Antibody edits against a RelE/StbE family toxin

The target is a RelE/StbE family addiction module toxin from the Parcubacteria group: MRSVTYSSILKKDQARMARRGKDGEKLVGAVFILATKGILPIQYSAHKLRGEYAGHWECHLESDWLLIYMITSETVLVVRTGTHADLFE

The starting Fv, with heavy (HC) and light (LC) chains each numbered sequentially: VH: EVQLVESGAEVKKPGSSVKVSCKASGGTFDDDVISWVRQAPGQGLEWMGGIDPESGSTNYAQKFQGRVTITADRSTSTVYMELSGLRSEDTAVYYCARLEILDGVFVLGLWGRGTLVTVSS VL: QSVLTQPPSASGTPGQRVTISCSGSSSKMGSYFVYWYQQLPGTAPKLLIYRKNKRPSGVPDRFSGSKSGTSASLAISGLRSEDEADYYCATQDLSTISWVFGGGTKLTVL

All structures and binding outcomes here are computed predictions, not measurements.

1. How does LC F33I/Q92P alter recognition of the target? Predicted recognition improves, and this variant becomes the parent. In CDR-L1, LC F33 lies against target E25, V28, G29 and F32; isoleucine keeps only the first two. In CDR-L3, proline retains glutamine's contact with target F32 and may stiffen the loop. Neither edit can be credited alone.

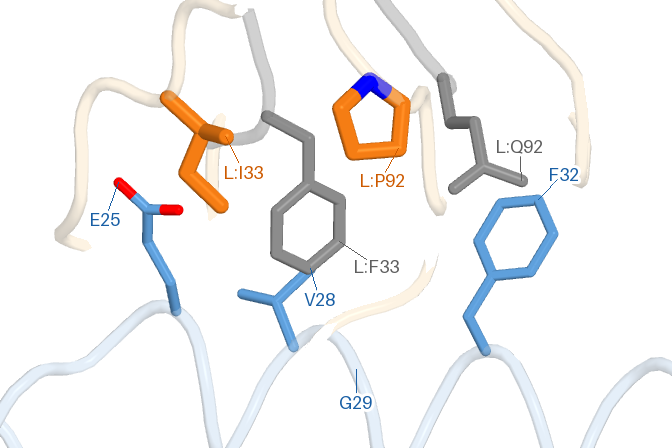
LC F33I/Q92P beside target E25, V28, G29 and F32, with old side chains gray, new ones orange and target residues blue. Throughout, dashed lines are the polar contacts of just the one model drawn; the discussion ignores those that don't recur across predictions.

2. Does LC P92F/D93H/L94A retain, exceed or fall short of the parent's binding? It is predicted to fall far short, with no reliable pose. In the parent, LC P92 meets target F32, and LC L94 covers target V28, V31 and F32. Alanine is probably too small for this hydrophobic patch, while phenylalanine may crowd it.

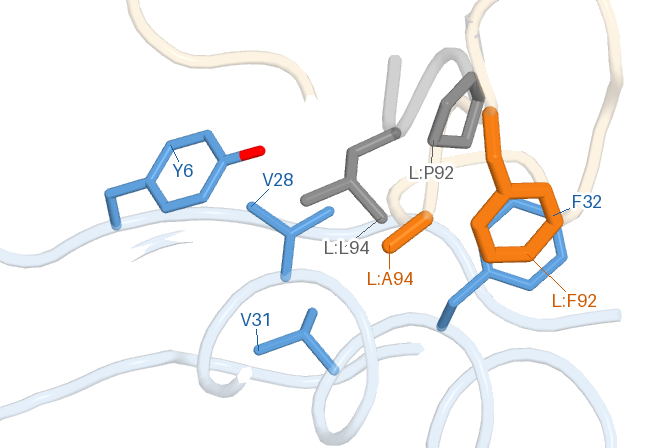
LC L94A/P92F laid onto the parent's pose, near target V28, V31 and F32.

3. Does HC G104N with LC R51N/I97R favour or disfavour binding? The prediction strongly disfavours it, and no dependable pose emerges. The edits remove LC R51's salt bridge to target D23 and put a charge where LC I97 meets nonpolar target M1, F32 and A35. Either could be costly, as could losing glycine's flexibility in CDR-H3.

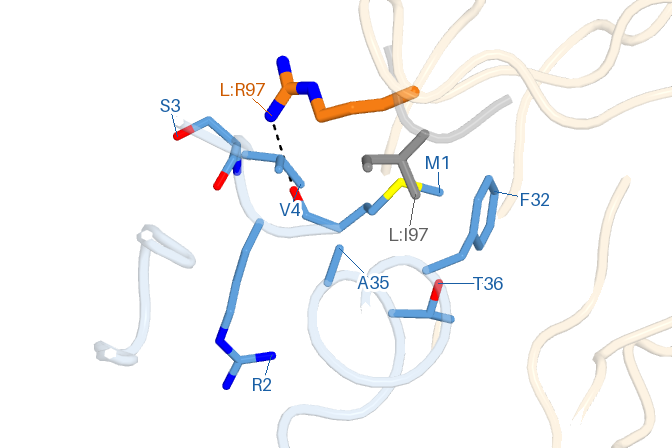
LC I97R near target M1, F32 and A35.

4. Does LC K28D/M29L/T96S bind more tightly than the parent? Yes, in the prediction, and it becomes the new parent. Leucine keeps methionine's packing against target Y6, L27 and V28, perhaps with less flexibility to lose on binding. LC D28 grazes target V28, position 96 stays out of contact, and HC I101 gains target P41. The cause is not isolated.

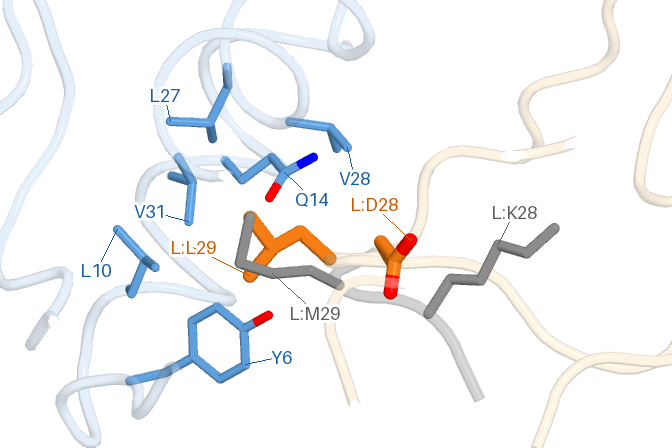
LC M29L/K28D near target Y6, L27 and V28.

5. Is HC D30N/F106L with LC V34A a good idea for binding? It is: predicted affinity rises, and the edits are carried forward. In CDR-H3, HC F106 contacts target G29 and I33, whereas leucine spans target F32, I33 and T36, suggesting a better fit along the helix. HC G104 gains a backbone hydrogen bond to target Y44. HC N30 gives up aspartate's backbone bond to target K37, and LC A34 only brushes target E25.

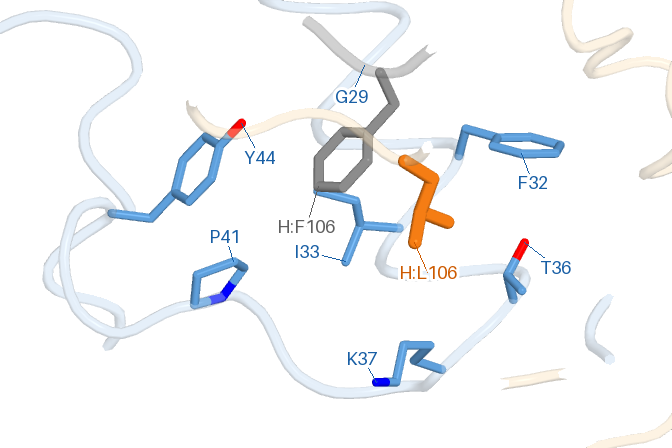
HC F106L beside target G29, F32, I33 and T36.

6. Does HC V105S with LC D28E/I33T compromise binding? Yes, severely, according to the model. Both new hydroxyl-bearing residues hydrogen-bond to target E25, but LC position 33 loses target V28, and LC position 28 loses the parent's contact with target Y6. Hydrogen bonds that water could also supply may be poor compensation for lost packing.

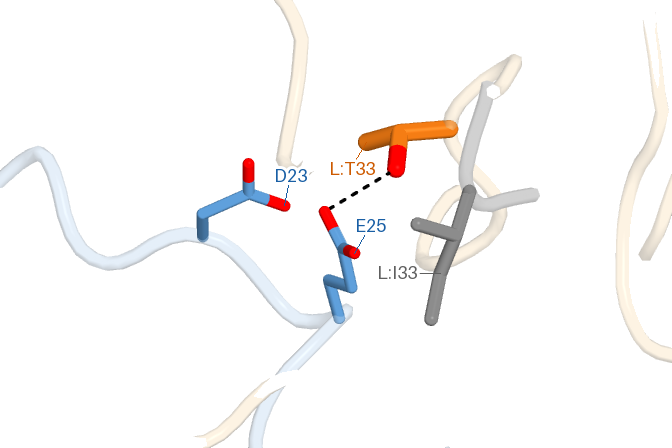
LC I33T near target D23 and E25, with the old binder laid onto the new pose.

7. How does HC V33N with LC I33W/K52Y alter recognition? Predicted recognition worsens sharply. Tryptophan hydrogen-bonds to target D23 and E25 but leaves target V28. Tyrosine cannot replace the salt bridges from LC K52, in CDR-L2, to those two acids, and HC N33 largely loses valine's packing on target M1 and T36. These losses probably outweigh the new bonds.

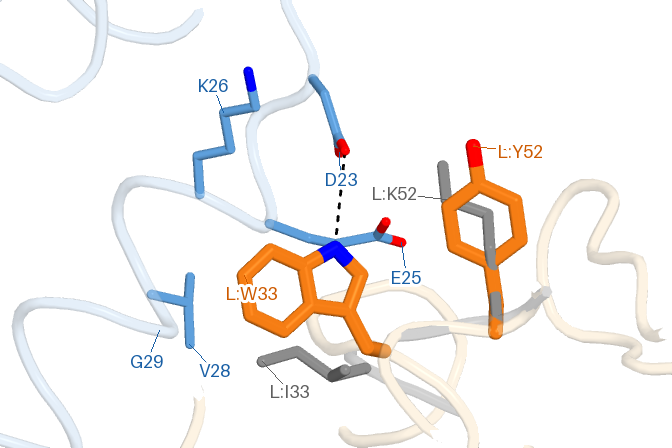
LC I33W/K52Y near target D23, E25, K26 and V28.

8. Does LC A34H/L94V/W99L retain, exceed or fall short of the parent's binding? Modelled binding falls far short. Positions 94 and 99, both in CDR-L3, lose target F32, although valine keeps target V28 and V31 and adds V4. Histidine makes no lasting contact. Uncovering the target's aromatic ring is a plausible cause.

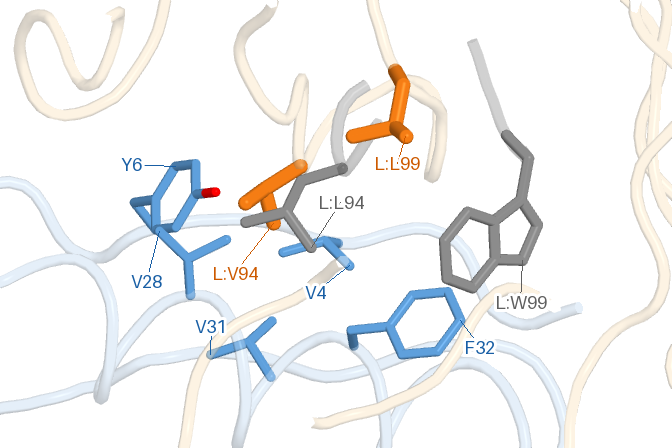
LC L94V/W99L near target V4, V28, V31 and F32.

9. Does HC D32L/L106F with LC D28T favour or disfavour binding? It is predicted to disfavour it strongly. The restored phenylalanine trades target T36 for G29, LC T28 loses target Y6, and HC L32, like aspartate, hardly reaches target K37. This fits a preference for leucine at HC 106, though the other edits prevent proof.

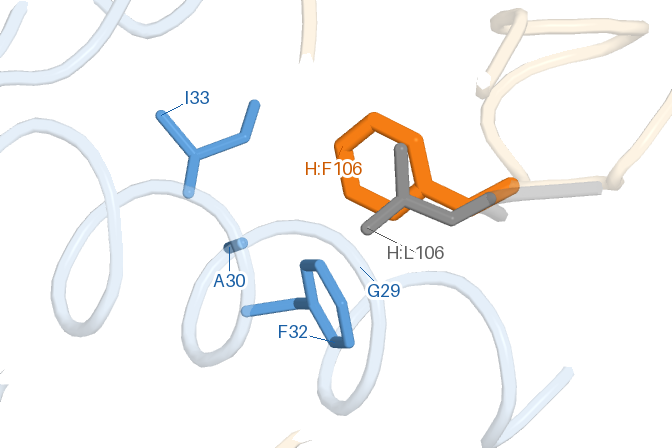
HC L106F near target G29, F32 and I33, with the old binder laid onto the new pose.

10. Does HC G50R/I51Y/L106H bind more tightly than the parent? No, it is expected to bind far less tightly, and its pose is uncertain. Polar histidine replaces the leucine covering target F32, I33 and T36. The two CDR-H2 positions only skim target M1 in the parent, so bulky replacements might instead disturb the antibody itself.

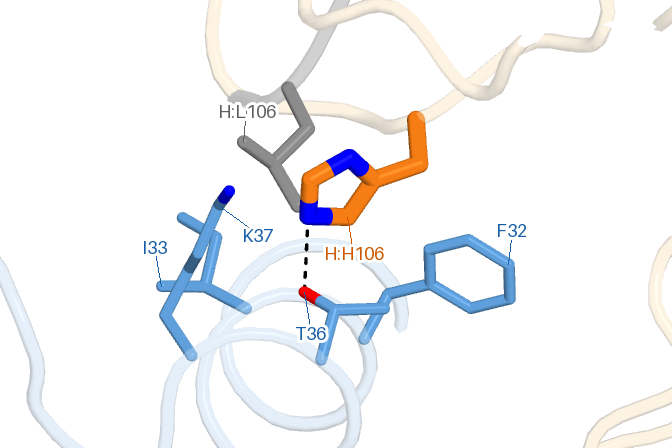
HC L106H near target F32, I33 and T36.

11. Is HC D32E with LC Y32W/S98R a good or bad idea? Neither, really: predicted binding holds steady, and the parent stays. Longer than aspartate, glutamate reaches target K37 to form a salt bridge, perhaps too exposed to add much. LC W32 and R98 remain peripheral, like the residues they replace.

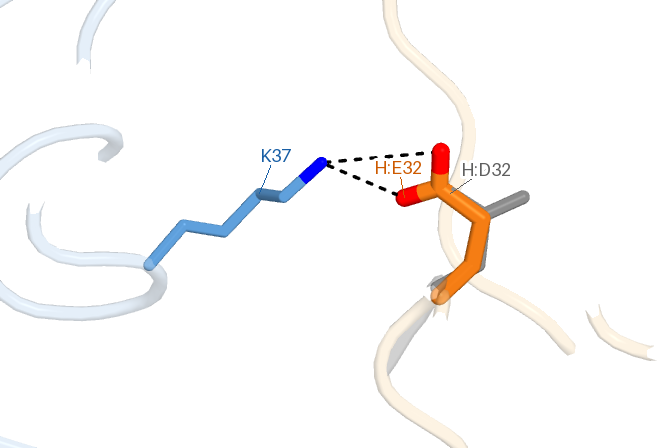
HC D32E beside target K37.

12. Does LC S31R/L94W compromise binding? Yes, the predicted loss is large. Arginine gives up serine's contact with target G24. Tryptophan reaches target Y6 and keeps V28, but loses V31 and F32. The pose shifts, suggesting that one or both larger side chains cannot fit the original arrangement.

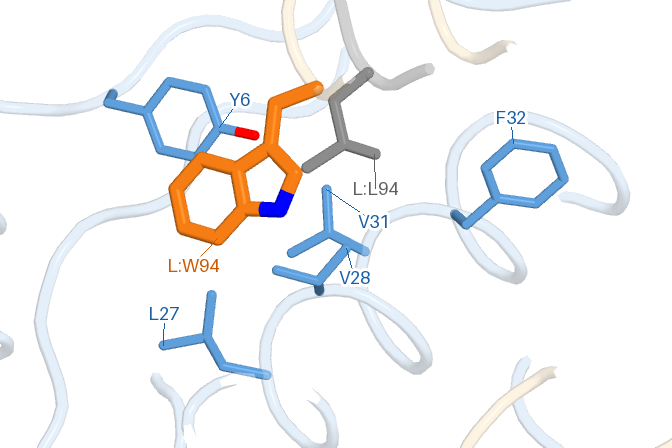
LC L94W near target Y6, V28, V31 and F32.

13. How does LC I33L/S96L alter recognition? It becomes much worse in the model. LC L33 gains a backbone hydrogen bond to target E25 but loses V28, and the pose moves. Position 96 contacts the target neither before nor after. Isoleucine's branching may matter, although an indirect effect of LC S96L remains possible.

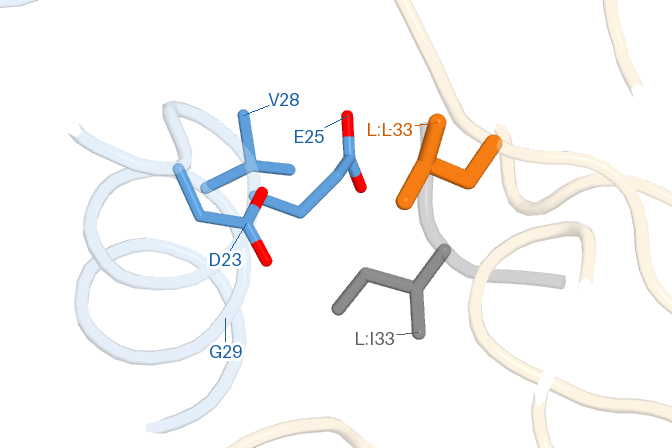
LC I33L near target E25 and V28.

14. Does LC S31G/Y32D/L94V retain, exceed or fall short of the parent's binding? It roughly retains it in the prediction, so the parent stands. Glycine loosens contact with target G24, and aspartate makes a backbone hydrogen bond to target E25 despite their like charges. Valine now keeps target V28, V31 and F32 and adds V4. Its tolerance here points to LC A34H or W99L in trial 8.

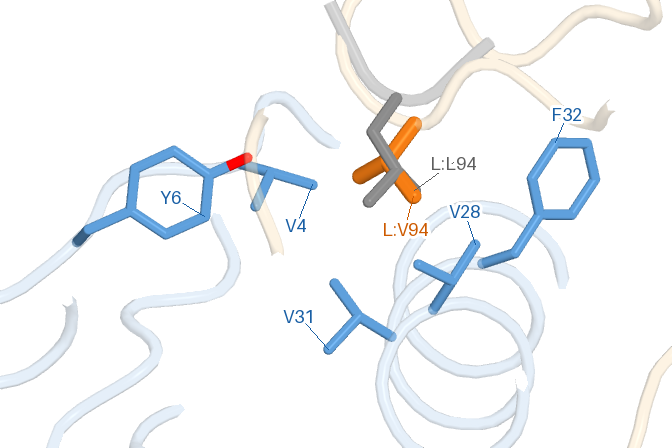
LC L94V beside target V4, V28, V31 and F32.

15. Does LC Y32K/I33V/I97T favour or disfavour binding? It disfavours predicted binding. Valine preserves packing on target E25 and V28, threonine adds target M1 and F32 to A35, and lysine stays marginal. Those contacts do not explain the decline, but LC K52 also loses its salt bridges to target D23 and E25, which might.

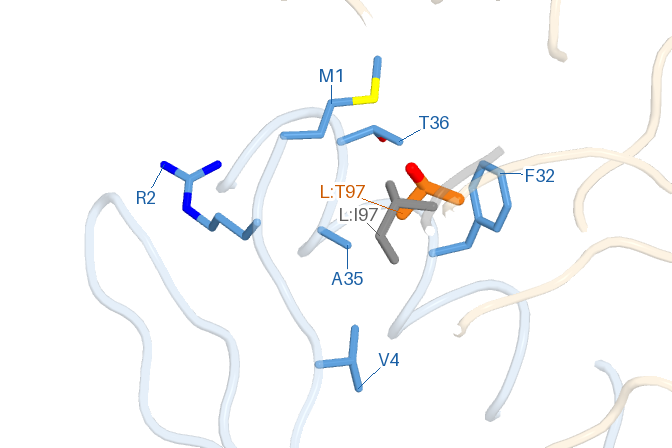
LC I97T near target M1, F32 and A35.

16. Does HC D52N with LC Y32W bind more tightly than the parent? No, predicted binding is about equal, and neither edit is kept. Before and after, HC 52 only grazes target M1 and T36, and LC 32 only grazes target E25. Such peripheral positions probably have little to gain or lose.

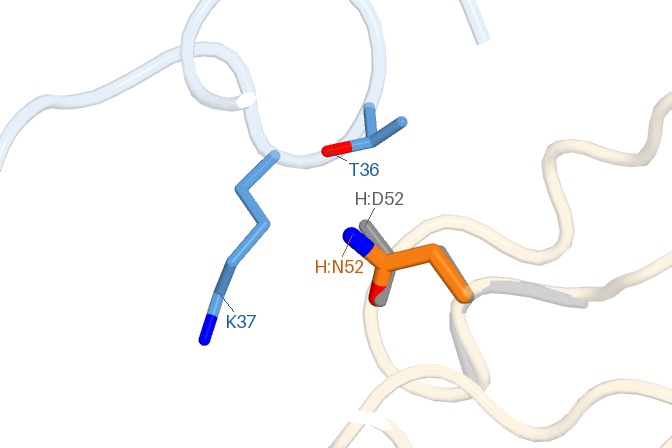
HC D52N near target T36 and K37.

17. Is LC L29Q/S98F a good or bad idea? A bad one for predicted binding, which drops steeply. Glutamine keeps target Y6 but loses L27, V28 and the parent's backbone hydrogen bond to target Q14. LC F98 finds no steady partner. A polar amide probably suits this hydrophobic site less well than leucine or methionine.

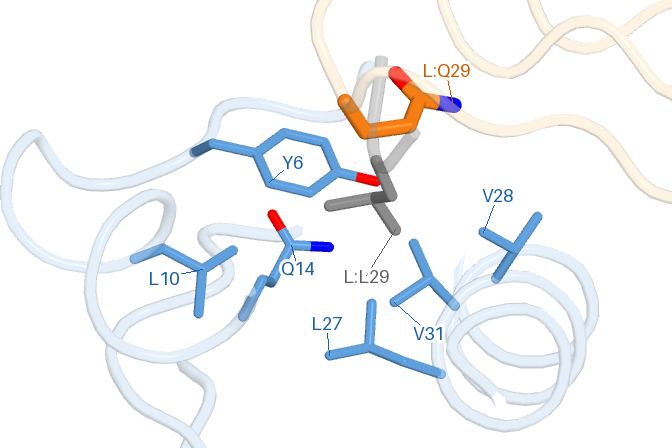
LC L29Q near target Y6, Q14, L27 and V28.

The best design comes from trial 5 and carries HC D30N/F106L and LC K28D/M29L/F33I/V34A/Q92P/T96S. It is predicted to bind far better than the start, with a confidently modelled interface: VH: EVQLVESGAEVKKPGSSVKVSCKASGGTFNDDVISWVRQAPGQGLEWMGGIDPESGSTNYAQKFQGRVTITADRSTSTVYMELSGLRSEDTAVYYCARLEILDGVLVLGLWGRGTLVTVSS VL: QSVLTQPPSASGTPGQRVTISCSGSSSDLGSYIAYWYQQLPGTAPKLLIYRKNKRPSGVPDRFSGSKSGTSASLAISGLRSEDEADYYCATPDLSSISWVFGGGTKLTVL

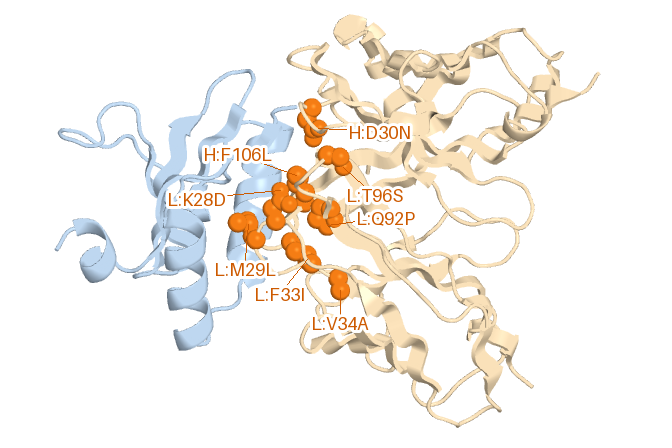
The final complex, with the target pale blue, the binder pale orange and side chains that differ from the start as orange spheres.

The predictions favour moderately sized hydrophobic side chains along the target's helix: leucine at HC 106 for target F32, I33 and T36, leucine at LC 29 for target Y6, L27 and V28, and isoleucine at LC 33 for target E25 and V28. Leucine or valine at LC 94 covers target V28, V31 and F32, with LC P92 and W99 also meeting F32. At the edges, they favour keeping LC K52 opposite target D23 and E25, and LC D28 against target Y6.

Since every trial combines edits, these preferences are inferences. They argue against polar or bulkier replacements at HC 106 and LC 29, 33 or 94, and against trading packing for hydrogen bonds to target E25. New salt bridges to target K37 never accompany a predicted improvement, so covering the hydrophobic face comes first.